# Antibody variants against a helix-turn-helix transcriptional regulator

A small helical protein poses a mixed chemical problem: exposed nonpolar side chains lie among charges and backbone groups that need new partners when a binder displaces water. The target here is such a protein, a helix-turn-helix transcriptional regulator from Bacilli (possibly a single domain of it), and the binder is an antibody Fv.

Target sequence: MSNFGSDVFEELERKGITQRQLAQALGISAPYLNDILNGRREATLQKERIKAYLKEKEEAKHGQR

Starting design: VH: QVQLVQSGAEVKKPGSSVKVSCKASGYTFTSGSISWVRQAPGQGLEYLGIIFPRFGVINYNEKFKGRVTITADKSTSTAYMELSSLRSEDTAVYYCARGSSEGGHELDEMDVWGQGTMVTVSS VL: DVVMTQSPLSLPVTLGQPASISCRSSQSLLYRDGNNYLYWFQQRPGQSPRRLIYKGSNRDSGVPDRFSGSGSGTDFTLKISRVEAEDVGVYYCMQSLEDPPTFGQGTKLEIK

This is the structural model for those sequences.
Amino acid sequence: MSNFGSDVFEELERKGITQRQLAQALGISAPYLNDILNGRREATLQKERIKAYLKEKEEAKHGQR
Amino acid sequence: QVQLVQSGAEVKKPGSSVKVSCKASGYTFTSGSISWVRQAPGQGLEYLGIIFPRFGVINYNEKFKGRVTITADKSTSTAYMELSSLRSEDTAVYYCARGSSEGGHELDEMDVWGQGTMVTVSS
Amino acid sequence: DVVMTQSPLSLPVTLGQPASISCRSSQSLLYRDGNNYLYWFQQRPGQSPRRLIYKGSNRDSGVPDRFSGSGSGTDFTLKISRVEAEDVGVYYCMQSLEDPPTFGQGTKLEIK
């Protein structure tokens, strides 16, 4: 498991978001997302999209009380 | 219906820049991607890059890195591609194309295309 | 980059007869999710490309059923069961498994 993947797994647990939900939100297949998170596939563009999505979810939570 | 409408034809001198627009309608602009592809006269298709407007995430074909700038304006549902330091070999029709995000790594799925913008670079 | 090789590059066909266009990739396009990330586009004279087939064999909505895509891995075929006059144009395959997406050289279909 990559350092990027472990950080994402922790954040998903904290936010109550499944890998399937993340894959659907980004429009990529669940196997592809899983390969990225486990370091089996280099996908810099997708990693940037994953980080942007999680940041958006953090900001939306703080802005919507 | 889903539609991509591009800006009009341009005639440019070598060394200048061109900025082509691509206005999307008939769908939620932030739910997909916009790719840019060009076609020199009588030639095949060549990928330039992609933007995901929701997050402003961009990727460029390494061949054009440094000369191509891709942007999007979510408020007008419009994507832009700017090519700098134009050369005669940049003469081509430039297309935008929408990517749908269903069912895989959908980089450049290209299900809907704009009408194309002819850019002519001549001295 | 993944190299996409089409054959033939020029394809004269008699109206009503079948046509077949081959596309070969320099590496497998079959991913472990079960999809082949291979696409077919049609470009009629003077028009933008139009997607016909996505993910190897799936026909887009509004595409006539005389068009079919087949193949897996590195070898793919676009078939037209009965060529009509409106089928004149250039056909491109494209892969989107590896960055950057890359296109075949095109196959020009003409009525003889």
């Amino acid at each position: 498991m990559s350092n990027f993947g472990s950080d994402v797994f922790e954040e998903l647990e904290r936010k109550g978001i499944t890998q399937r939900q993340l894959a659907q939100a980004l429009g990529i297949s669940a196997p592809y997302l899983n390969d990225i998170l486990n370091g089996r596939r280099e996908a810099t563009l997708q990693k940037e999209r994953i980080k942007a999505y999680l940041k958006e979810k953090e900001e939306a939570k703080h802005g919507q009380r | 219906q889903v539609q991509l409408v591009q800006s009009g034809a341009e005639v440019k001198k070598p060394g200048s820049s061109v900025k082509v627009s691509c206005k999307a309608s008939g769908y939620t602009f932030t739910s997909g991607s916009i790719s840019w592809v060009r076609q020199a006269p009588g030639q095949g298709l060549e990928y330039l890059g992609i933007i995901f407007p929701r997050f402003g995430v961009i990727n460029y074909n390494e061949k054009f890195k440094g000369r191509v700038t891709i942007t999007a304006d979510k408020s007008t549902s419009t994507a832009y591609m700017e090519l700098s330091s134009l050369r005669s070999e940049d003469t081509a029709v430039y297309y935008c194309a929408r990517g749908s995000s269903e069912g895989g790594h959908e980089l450049d799925e290209m299900d809907v295309w704009g009408q194309g913008t002819m850019v002519t670079v001549s001295s | 980059d993944v190299v996409m090789t089409q054959s033939p590059l020029s394809l004269p066909v008699t109206l009503g007869q079948p046509a077949s266009i081959s596309c070969r990739s320099s590496q497998s396009l079959l991913y472990r999710d079960g999809n082949n990330y291979l696409y077919w586009f049609q470009q009629r004279p003077g028009q933008s490309p139009r997607r016909l087939i996505y993910k190897g064999s799936n026909r887009d909505s509004g595409v006539p059923d005389r068009f079919s895509g087949s193949g897996s891995g590195t070898d793919f075929t676009l078939k037209i069961s009965r060529v009509e006059a409106e089928d004149v144009g250039v056909y491109y395959c494209m892969q989107s498994l590896e960055d950057p997406p890359t296109f075949g050289q095109g196959t020009k279909l003409e009525i003889k």

All structures and binding effects are computed, not measured, and may be mistaken.

Binder residues carry H: or L: for the heavy or light chain, while target residues have no prefix. Numbering is sequential along each chain. Each trial is compared with the parent, the best design so far, and its changes are dropped unless it becomes the new parent.

## Trial 1: H:Phe52→Leu

This change in CDR-H2 is predicted to leave binding about the same. Neither the starting design nor the variant has a reliable placement on the target, so the comparison says little about the value of the aromatic ring.

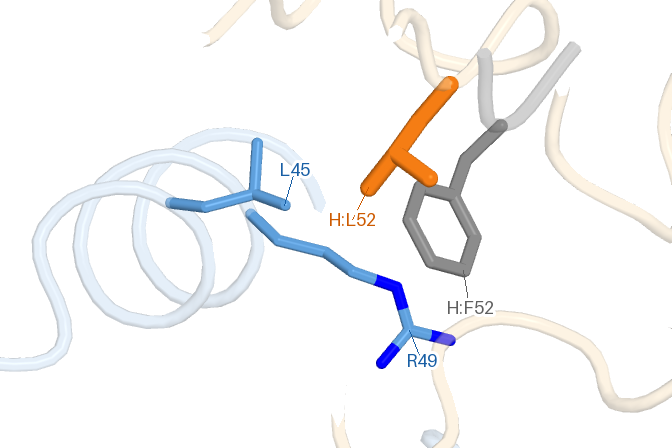
H:Phe52→Leu is shown with Leu45 and Arg49, with the old side chain gray, the new one orange and target residues blue. Only one of the repeated predictions is pictured each time, with dashes for its possible hydrogen bonds; the text goes by what most predictions agree on, which may be fewer bonds.

## Trial 2: L:Asp99→Arg

This charge reversal in CDR-L3 is predicted to strengthen binding greatly, and the variant becomes the parent. The Fv now takes a defined position, with L:Arg99 lying against Leu45. Arginine's long hydrocarbon stem plausibly covers leucine better than a short carboxylate can, although the altered charge may also contribute.

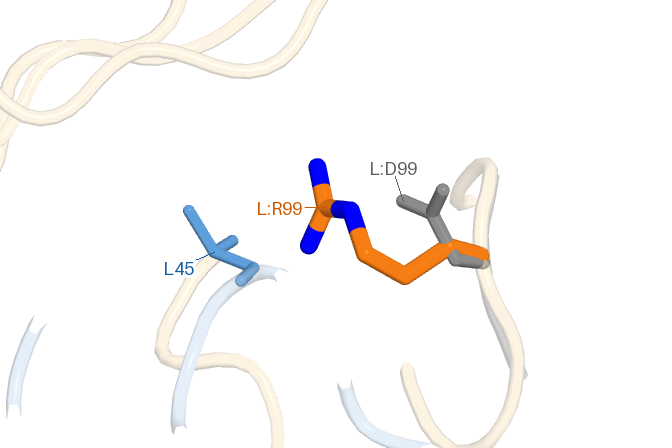
L:Asp99→Arg is shown with the target's Leu45.

## Trial 3: H:Asn59→Leu

With leucine at this CDR-H2 position, the design is much less likely to bind, by the model. Both side chains rest against Leu45, so the contacts do not explain the loss. A nonpolar neighbor on the target is evidently no guarantee that a more hydrophobic residue will help.

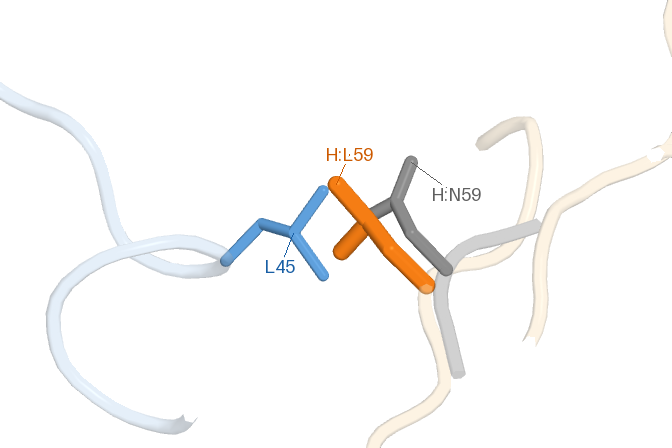
H:Asn59→Leu appears with the target's Leu45.

## Trial 4: H:Gly103→Tyr + L:Arg32→Tyr

The two tyrosines are predicted to weaken binding sharply. In the parent, H:Gly103 of CDR-H3 hydrogen-bonds to Gly27, backbone to backbone. L:Arg32 of CDR-L1 forms a salt bridge with Asp35 and a hydrogen bond to the Pro31 backbone. The variant cannot be placed reliably, which could reflect added bulk in the heavy-chain loop, the lost positive charge, or both.

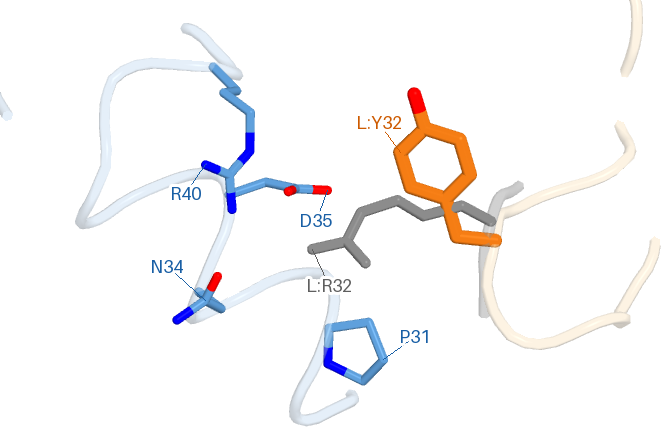
L:Arg32→Tyr is overlaid on the parent's pose with Pro31, Asn34, Asp35 and Arg40.

## Trial 5: H:Leu107→Tyr + L:Arg32→Gly

By the model, this pair makes the Fv far less likely to bind. H:Leu107 sits against Gly27 and Ile28 in the parent, where tyrosine may be too large, and glycine removes the side chain that pairs with Asp35. No dependable complex emerges, and the two effects cannot be separated.

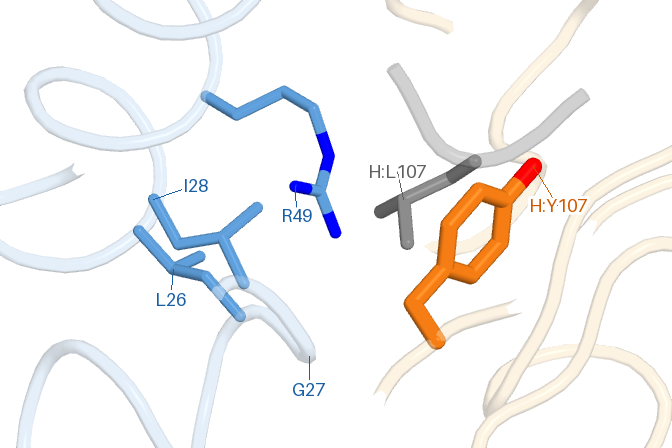
H:Leu107→Tyr is overlaid on the parent's pose with Leu26, Gly27, Ile28 and Arg49.

## Trial 6: H:Phe52→Leu + H:Gly104→Glu

Together these changes are predicted to weaken binding. H:Phe52 covers Leu45 and Arg49, whereas leucine reaches only Arg49. H:Gly104 hydrogen-bonds through its backbone to those of Gly27 and Ser29. Glutamate bonds to Ser29 and lies against Ile28 and Tyr32, but loses the Gly27 link.

Neighboring contacts rearrange: H:Ser101 and H:Gly103 gain hydrogen bonds to Arg49 and Gln46, respectively, and H:Leu107 trades Ile28 for Leu45, while H:Glu106 releases Tyr32 and L:Asp33 leaves Pro31. The new contacts apparently do not repay the lost ones, though neither change can be blamed alone.

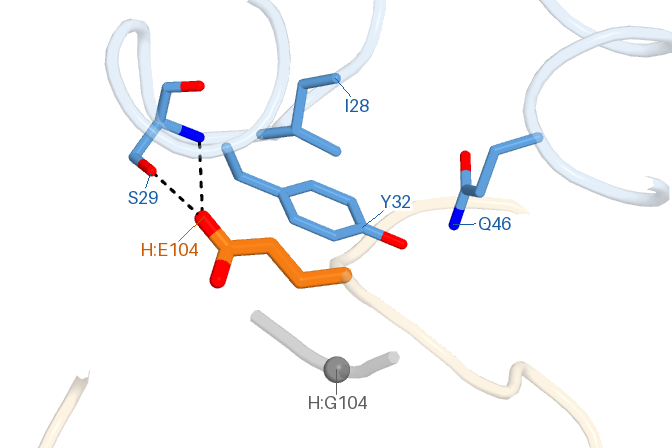
H:Gly104→Glu is shown with Ile28, Ser29, Tyr32 and Gln46, with the parent overlaid on the variant's pose.

## Trial 7: L:Tyr31→Phe

Removing this hydroxyl leaves the design much less likely to bind, by the model. L:Tyr31 lies against Tyr32 and Arg41 and hydrogen-bonds to Asp35. Phenylalanine keeps the ring but cannot make that bond, and the variant has no well-defined placement. The polar link to Asp35 therefore seems important for holding CDR-L1 on the target.

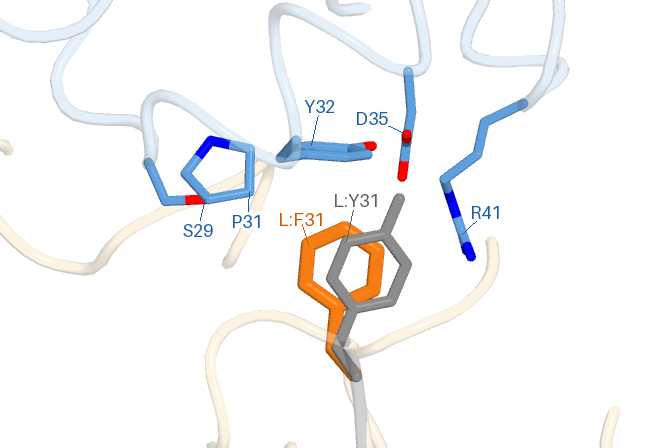
L:Tyr31→Phe appears with the target's Tyr32, Asp35 and Arg41.

## Trial 8: L:Arg32→Gln

Glutamine here is predicted to weaken binding greatly. Arginine bonds to the Pro31 backbone and pairs with Asp35, but glutamine only grazes Asp35, and L:Asp33 also loses its contact with Pro31. The reach and charge of arginine seem to outweigh any repulsion from nearby Arg40. Its removal could thus account for much of the loss in trials 4 and 5.

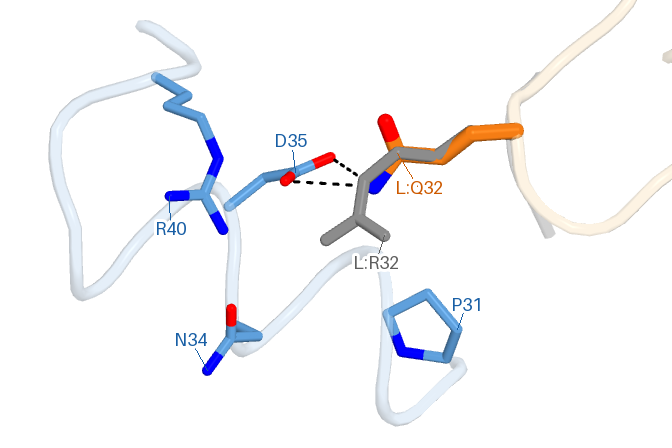
L:Arg32→Gln is shown with Pro31, Asn34, Asp35 and Arg40.

## Trial 9: H:Glu102→Leu + H:His105→Asp

This CDR-H3 variant is far less likely to bind, by the model, and its position on the target becomes uncertain. In the parent, H:Glu102 only brushes Gly27, while H:His105 rests against Tyr32. Exchanging that ring for a small acid is a plausible cause, but the trial does not isolate it.

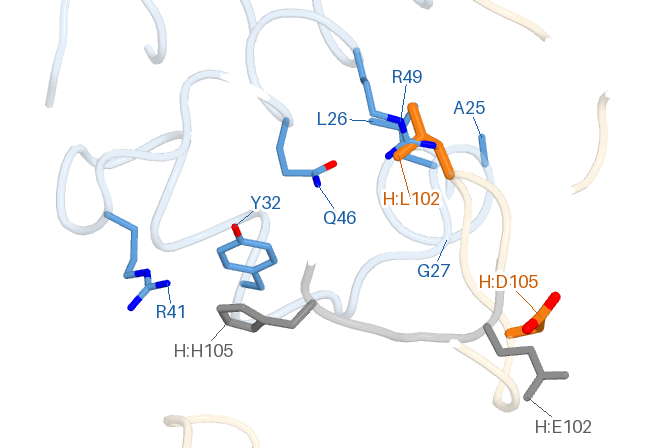
H:Glu102→Leu + H:His105→Asp is overlaid on the parent's pose with Gly27, Tyr32, Arg41 and Gln46.

## Trial 10: H:Glu102→Tyr + L:Tyr31→Val

The combination is predicted to weaken binding severely. H:Tyr102 finds no lasting contact in place of the light touch on Gly27. L:Val31, lacking both ring and hydroxyl, only skims Tyr32, Asp35 and Arg41. The Fv shifts, separating H:Val57 from Glu48 and breaking the backbone bonds from H:Gly103 and H:Gly104 to Gly27. This fits the need for L:Tyr31 suggested by trial 7, although H:Tyr102 may contribute.

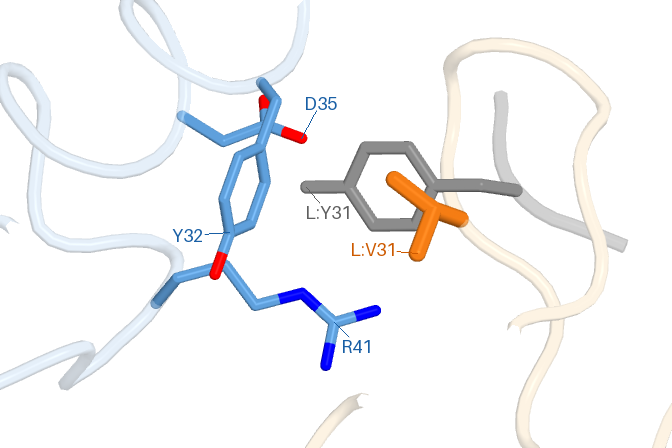
L:Tyr31→Val appears with the target's Tyr32, Asp35 and Arg41.

## Trial 11: H:Gly104→Pro

Proline makes the design less likely to bind, by the model. It contacts Tyr32 but gives up glycine's backbone bonds to Gly27 and Ser29. Although H:Val57 gains Leu45, H:Gly103 loses Gly27, H:His105 loses Tyr32 and H:Leu107 loses Ile28. Proline has no amide hydrogen and restricts the backbone, so it probably keeps the loop from following the target closely.

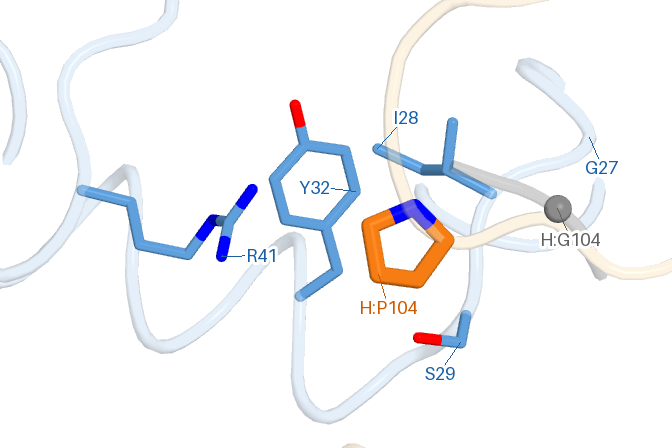
H:Gly104→Pro is shown with Gly27, Ile28, Ser29 and Tyr32.

## Trial 12: H:Gly103→Pro + H:Leu107→Val

These changes are predicted to weaken binding greatly, and no reliable arrangement remains. The parent uses these positions to bond to the Gly27 backbone and to cover Gly27 and Ile28. Proline may distort the loop, and the shorter valine may fall out of reach, but their shares are unknown.

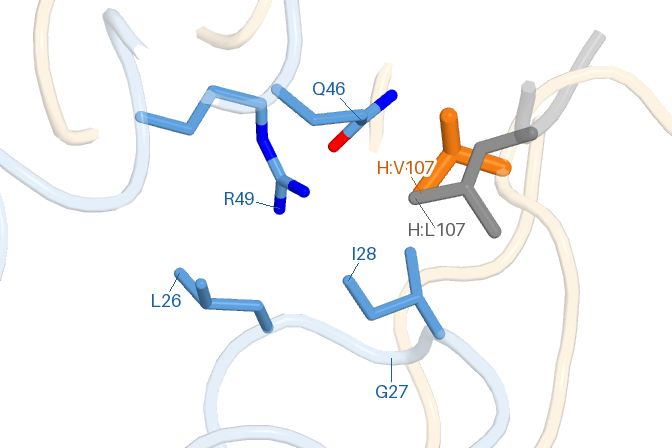
H:Leu107→Val is overlaid on the parent's pose with Leu26, Gly27 and Ile28.

## Trial 13: H:Glu106→Lys

By the model, the lysine variant is much less likely to bind. H:Glu106 hydrogen-bonds to Tyr32 in the parent, whereas the variant has no trustworthy placement. Lysine's charged amine cannot accept a hydrogen bond as a carboxylate does, and it may also be repelled by the site's arginines.

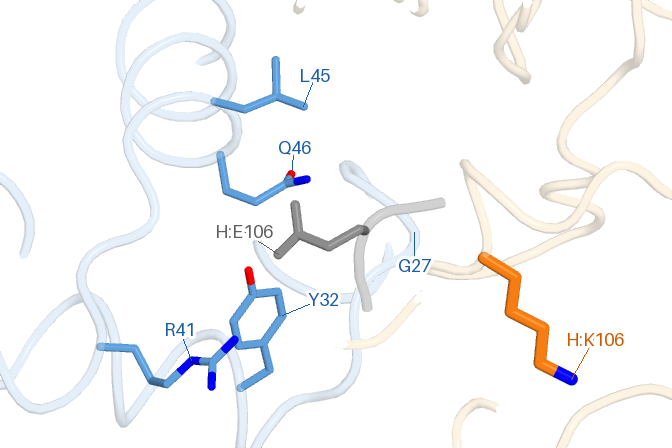
H:Glu106→Lys is overlaid on the parent's pose with Tyr32, Arg41 and Gln46.

## Trial 14: H:Pro53→Leu + H:His105→Asn

This pair is predicted to weaken binding sharply, leaving the complex poorly defined. H:Pro53 has no persistent target contact in the parent but may shape CDR-H2, while asparagine removes the ring that H:His105 sets against Tyr32. Either effect could be responsible.

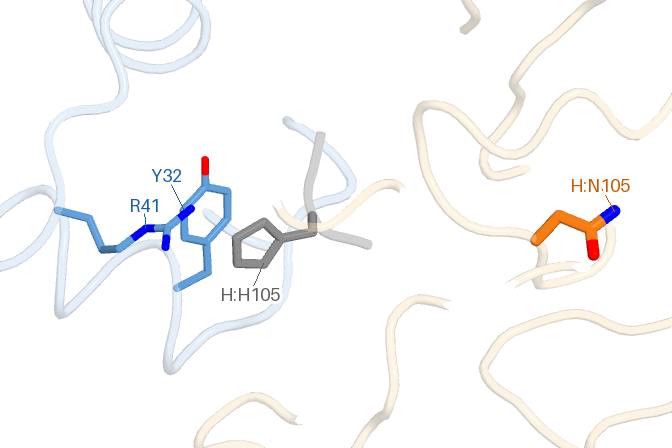
H:His105→Asn is overlaid on the parent's pose with Tyr32 and Arg41.

## Trial 15: H:Ser101→Tyr + L:Arg99→Asp

The resulting Fv is far less likely to bind, by the model. H:Ser101 only grazes Gly27 in the parent, and L:Arg99 covers Leu45. Like the starting design, the variant cannot be positioned with confidence. Undoing trial 2 may be explanation enough, so the effect of the tyrosine stays unknown.

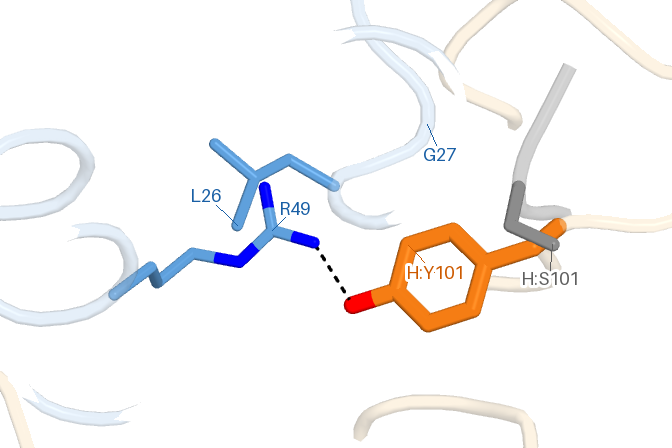
H:Ser101→Tyr appears with Leu26, Gly27 and Arg49.

## Trial 16: H:Ile58→Thr + L:Asn36→Thr

The two threonines are predicted to strengthen binding, and this variant becomes the parent. H:Ile58 lightly touches Leu45 and Glu48, and threonine keeps only the slight contact with Leu45. Neither L:Asn36 nor its replacement engages the target consistently. These contacts do not explain the gain. An indirect effect on CDR-H2 or CDR-L1 is possible, and neither change can be credited alone.

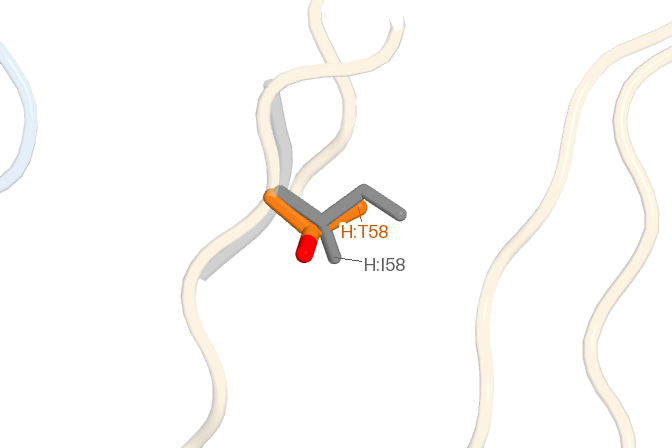
H:Ile58→Thr is shown with no target residue near enough to draw.

## Trial 17: H:His105→Tyr

The larger ring is predicted to weaken binding greatly. In the new parent, H:His105 rests against Tyr32, hydrogen-bonds to Arg41 and bonds through its backbone to Gln46. Tyrosine retains the Tyr32 and Arg41 interactions and adds packing against Arg41, but the Gln46 bond disappears and H:Leu107 leaves Ile28. The extra bulk may push CDR-H3 out of its close fit.

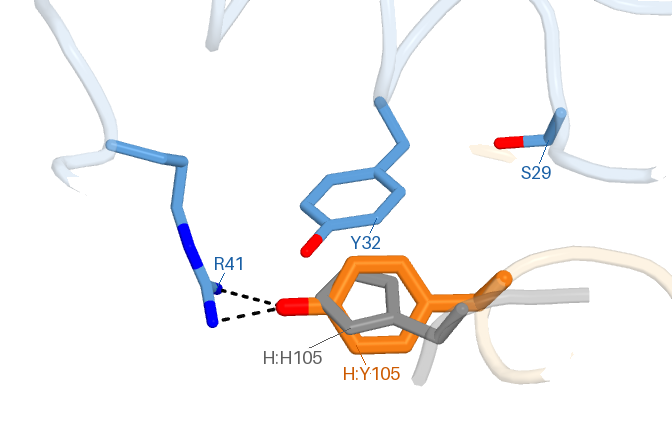
H:His105→Tyr is shown with Ser29, Tyr32 and Arg41.

## L:Asp99→Arg + H:Ile58→Thr + L:Asn36→Thr

The best design overall comes from trial 16 and carries these three changes. By the model, it is far more likely to bind than the starting design, although its interface is predicted with only moderate confidence.

Final design: VH: QVQLVQSGAEVKKPGSSVKVSCKASGYTFTSGSISWVRQAPGQGLEYLGIIFPRFGVTNYNEKFKGRVTITADKSTSTAYMELSSLRSEDTAVYYCARGSSEGGHELDEMDVWGQGTMVTVSS VL: DVVMTQSPLSLPVTLGQPASISCRSSQSLLYRDGNTYLYWFQQRPGQSPRRLIYKGSNRDSGVPDRFSGSGSGTDFTLKISRVEAEDVGVYYCMQSLERPPTFGQGTKLEIK

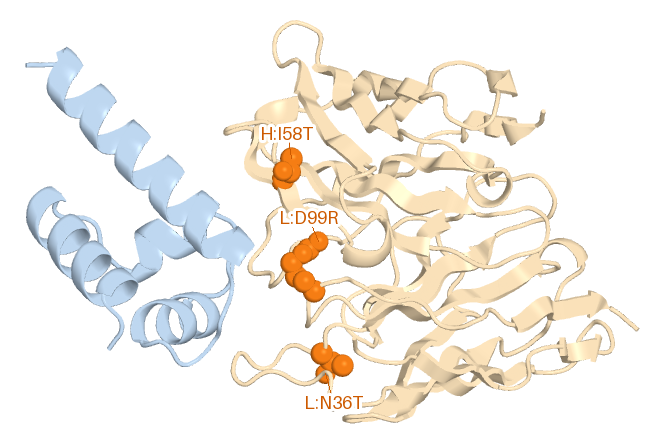
The whole final complex shows the target in pale blue, the binder in pale orange and the side chains that differ from the start as orange spheres.

## What the predictions favor

Around Asp35, the predictions favor specific polar partners: a hydroxyl-bearing ring at L:Tyr31 and a long cation at L:Arg32, each supported by a single-change trial. Nearby, L:Asp33 bonds to Ser29, while L:Glu98 and the L:Leu97 backbone engage Arg41, though no trial varies these positions.

From Gly27 to Tyr32, they favor a close-fitting CDR-H3. H:Gly103 and H:Gly104 supply backbone hydrogen bonds, H:His105 a compact polar ring, H:Glu106 an acceptor for Tyr32, and H:Leu107 aliphatic cover for Ile28. H:Gly103 and H:Leu107 are varied only in pairs, so their requirements are less certain.

Along the helix from Leu45 to Glu56, they favor L:Arg99 over aspartate and H:Asn59 over leucine beside Leu45. H:Phe52, H:Phe55 and H:Val57 provide nonpolar packing in the modelled complex, and H:Arg54 pairs with Glu56. H:Thr58 and L:Thr36 are favored together despite little direct contact.

The predictions argue against stiffening or enlarging the CDR-H3 glycines, stripping Asp35 of its partners, making H:Glu106 positive, and assuming that a larger or more hydrophobic side chain will fit better.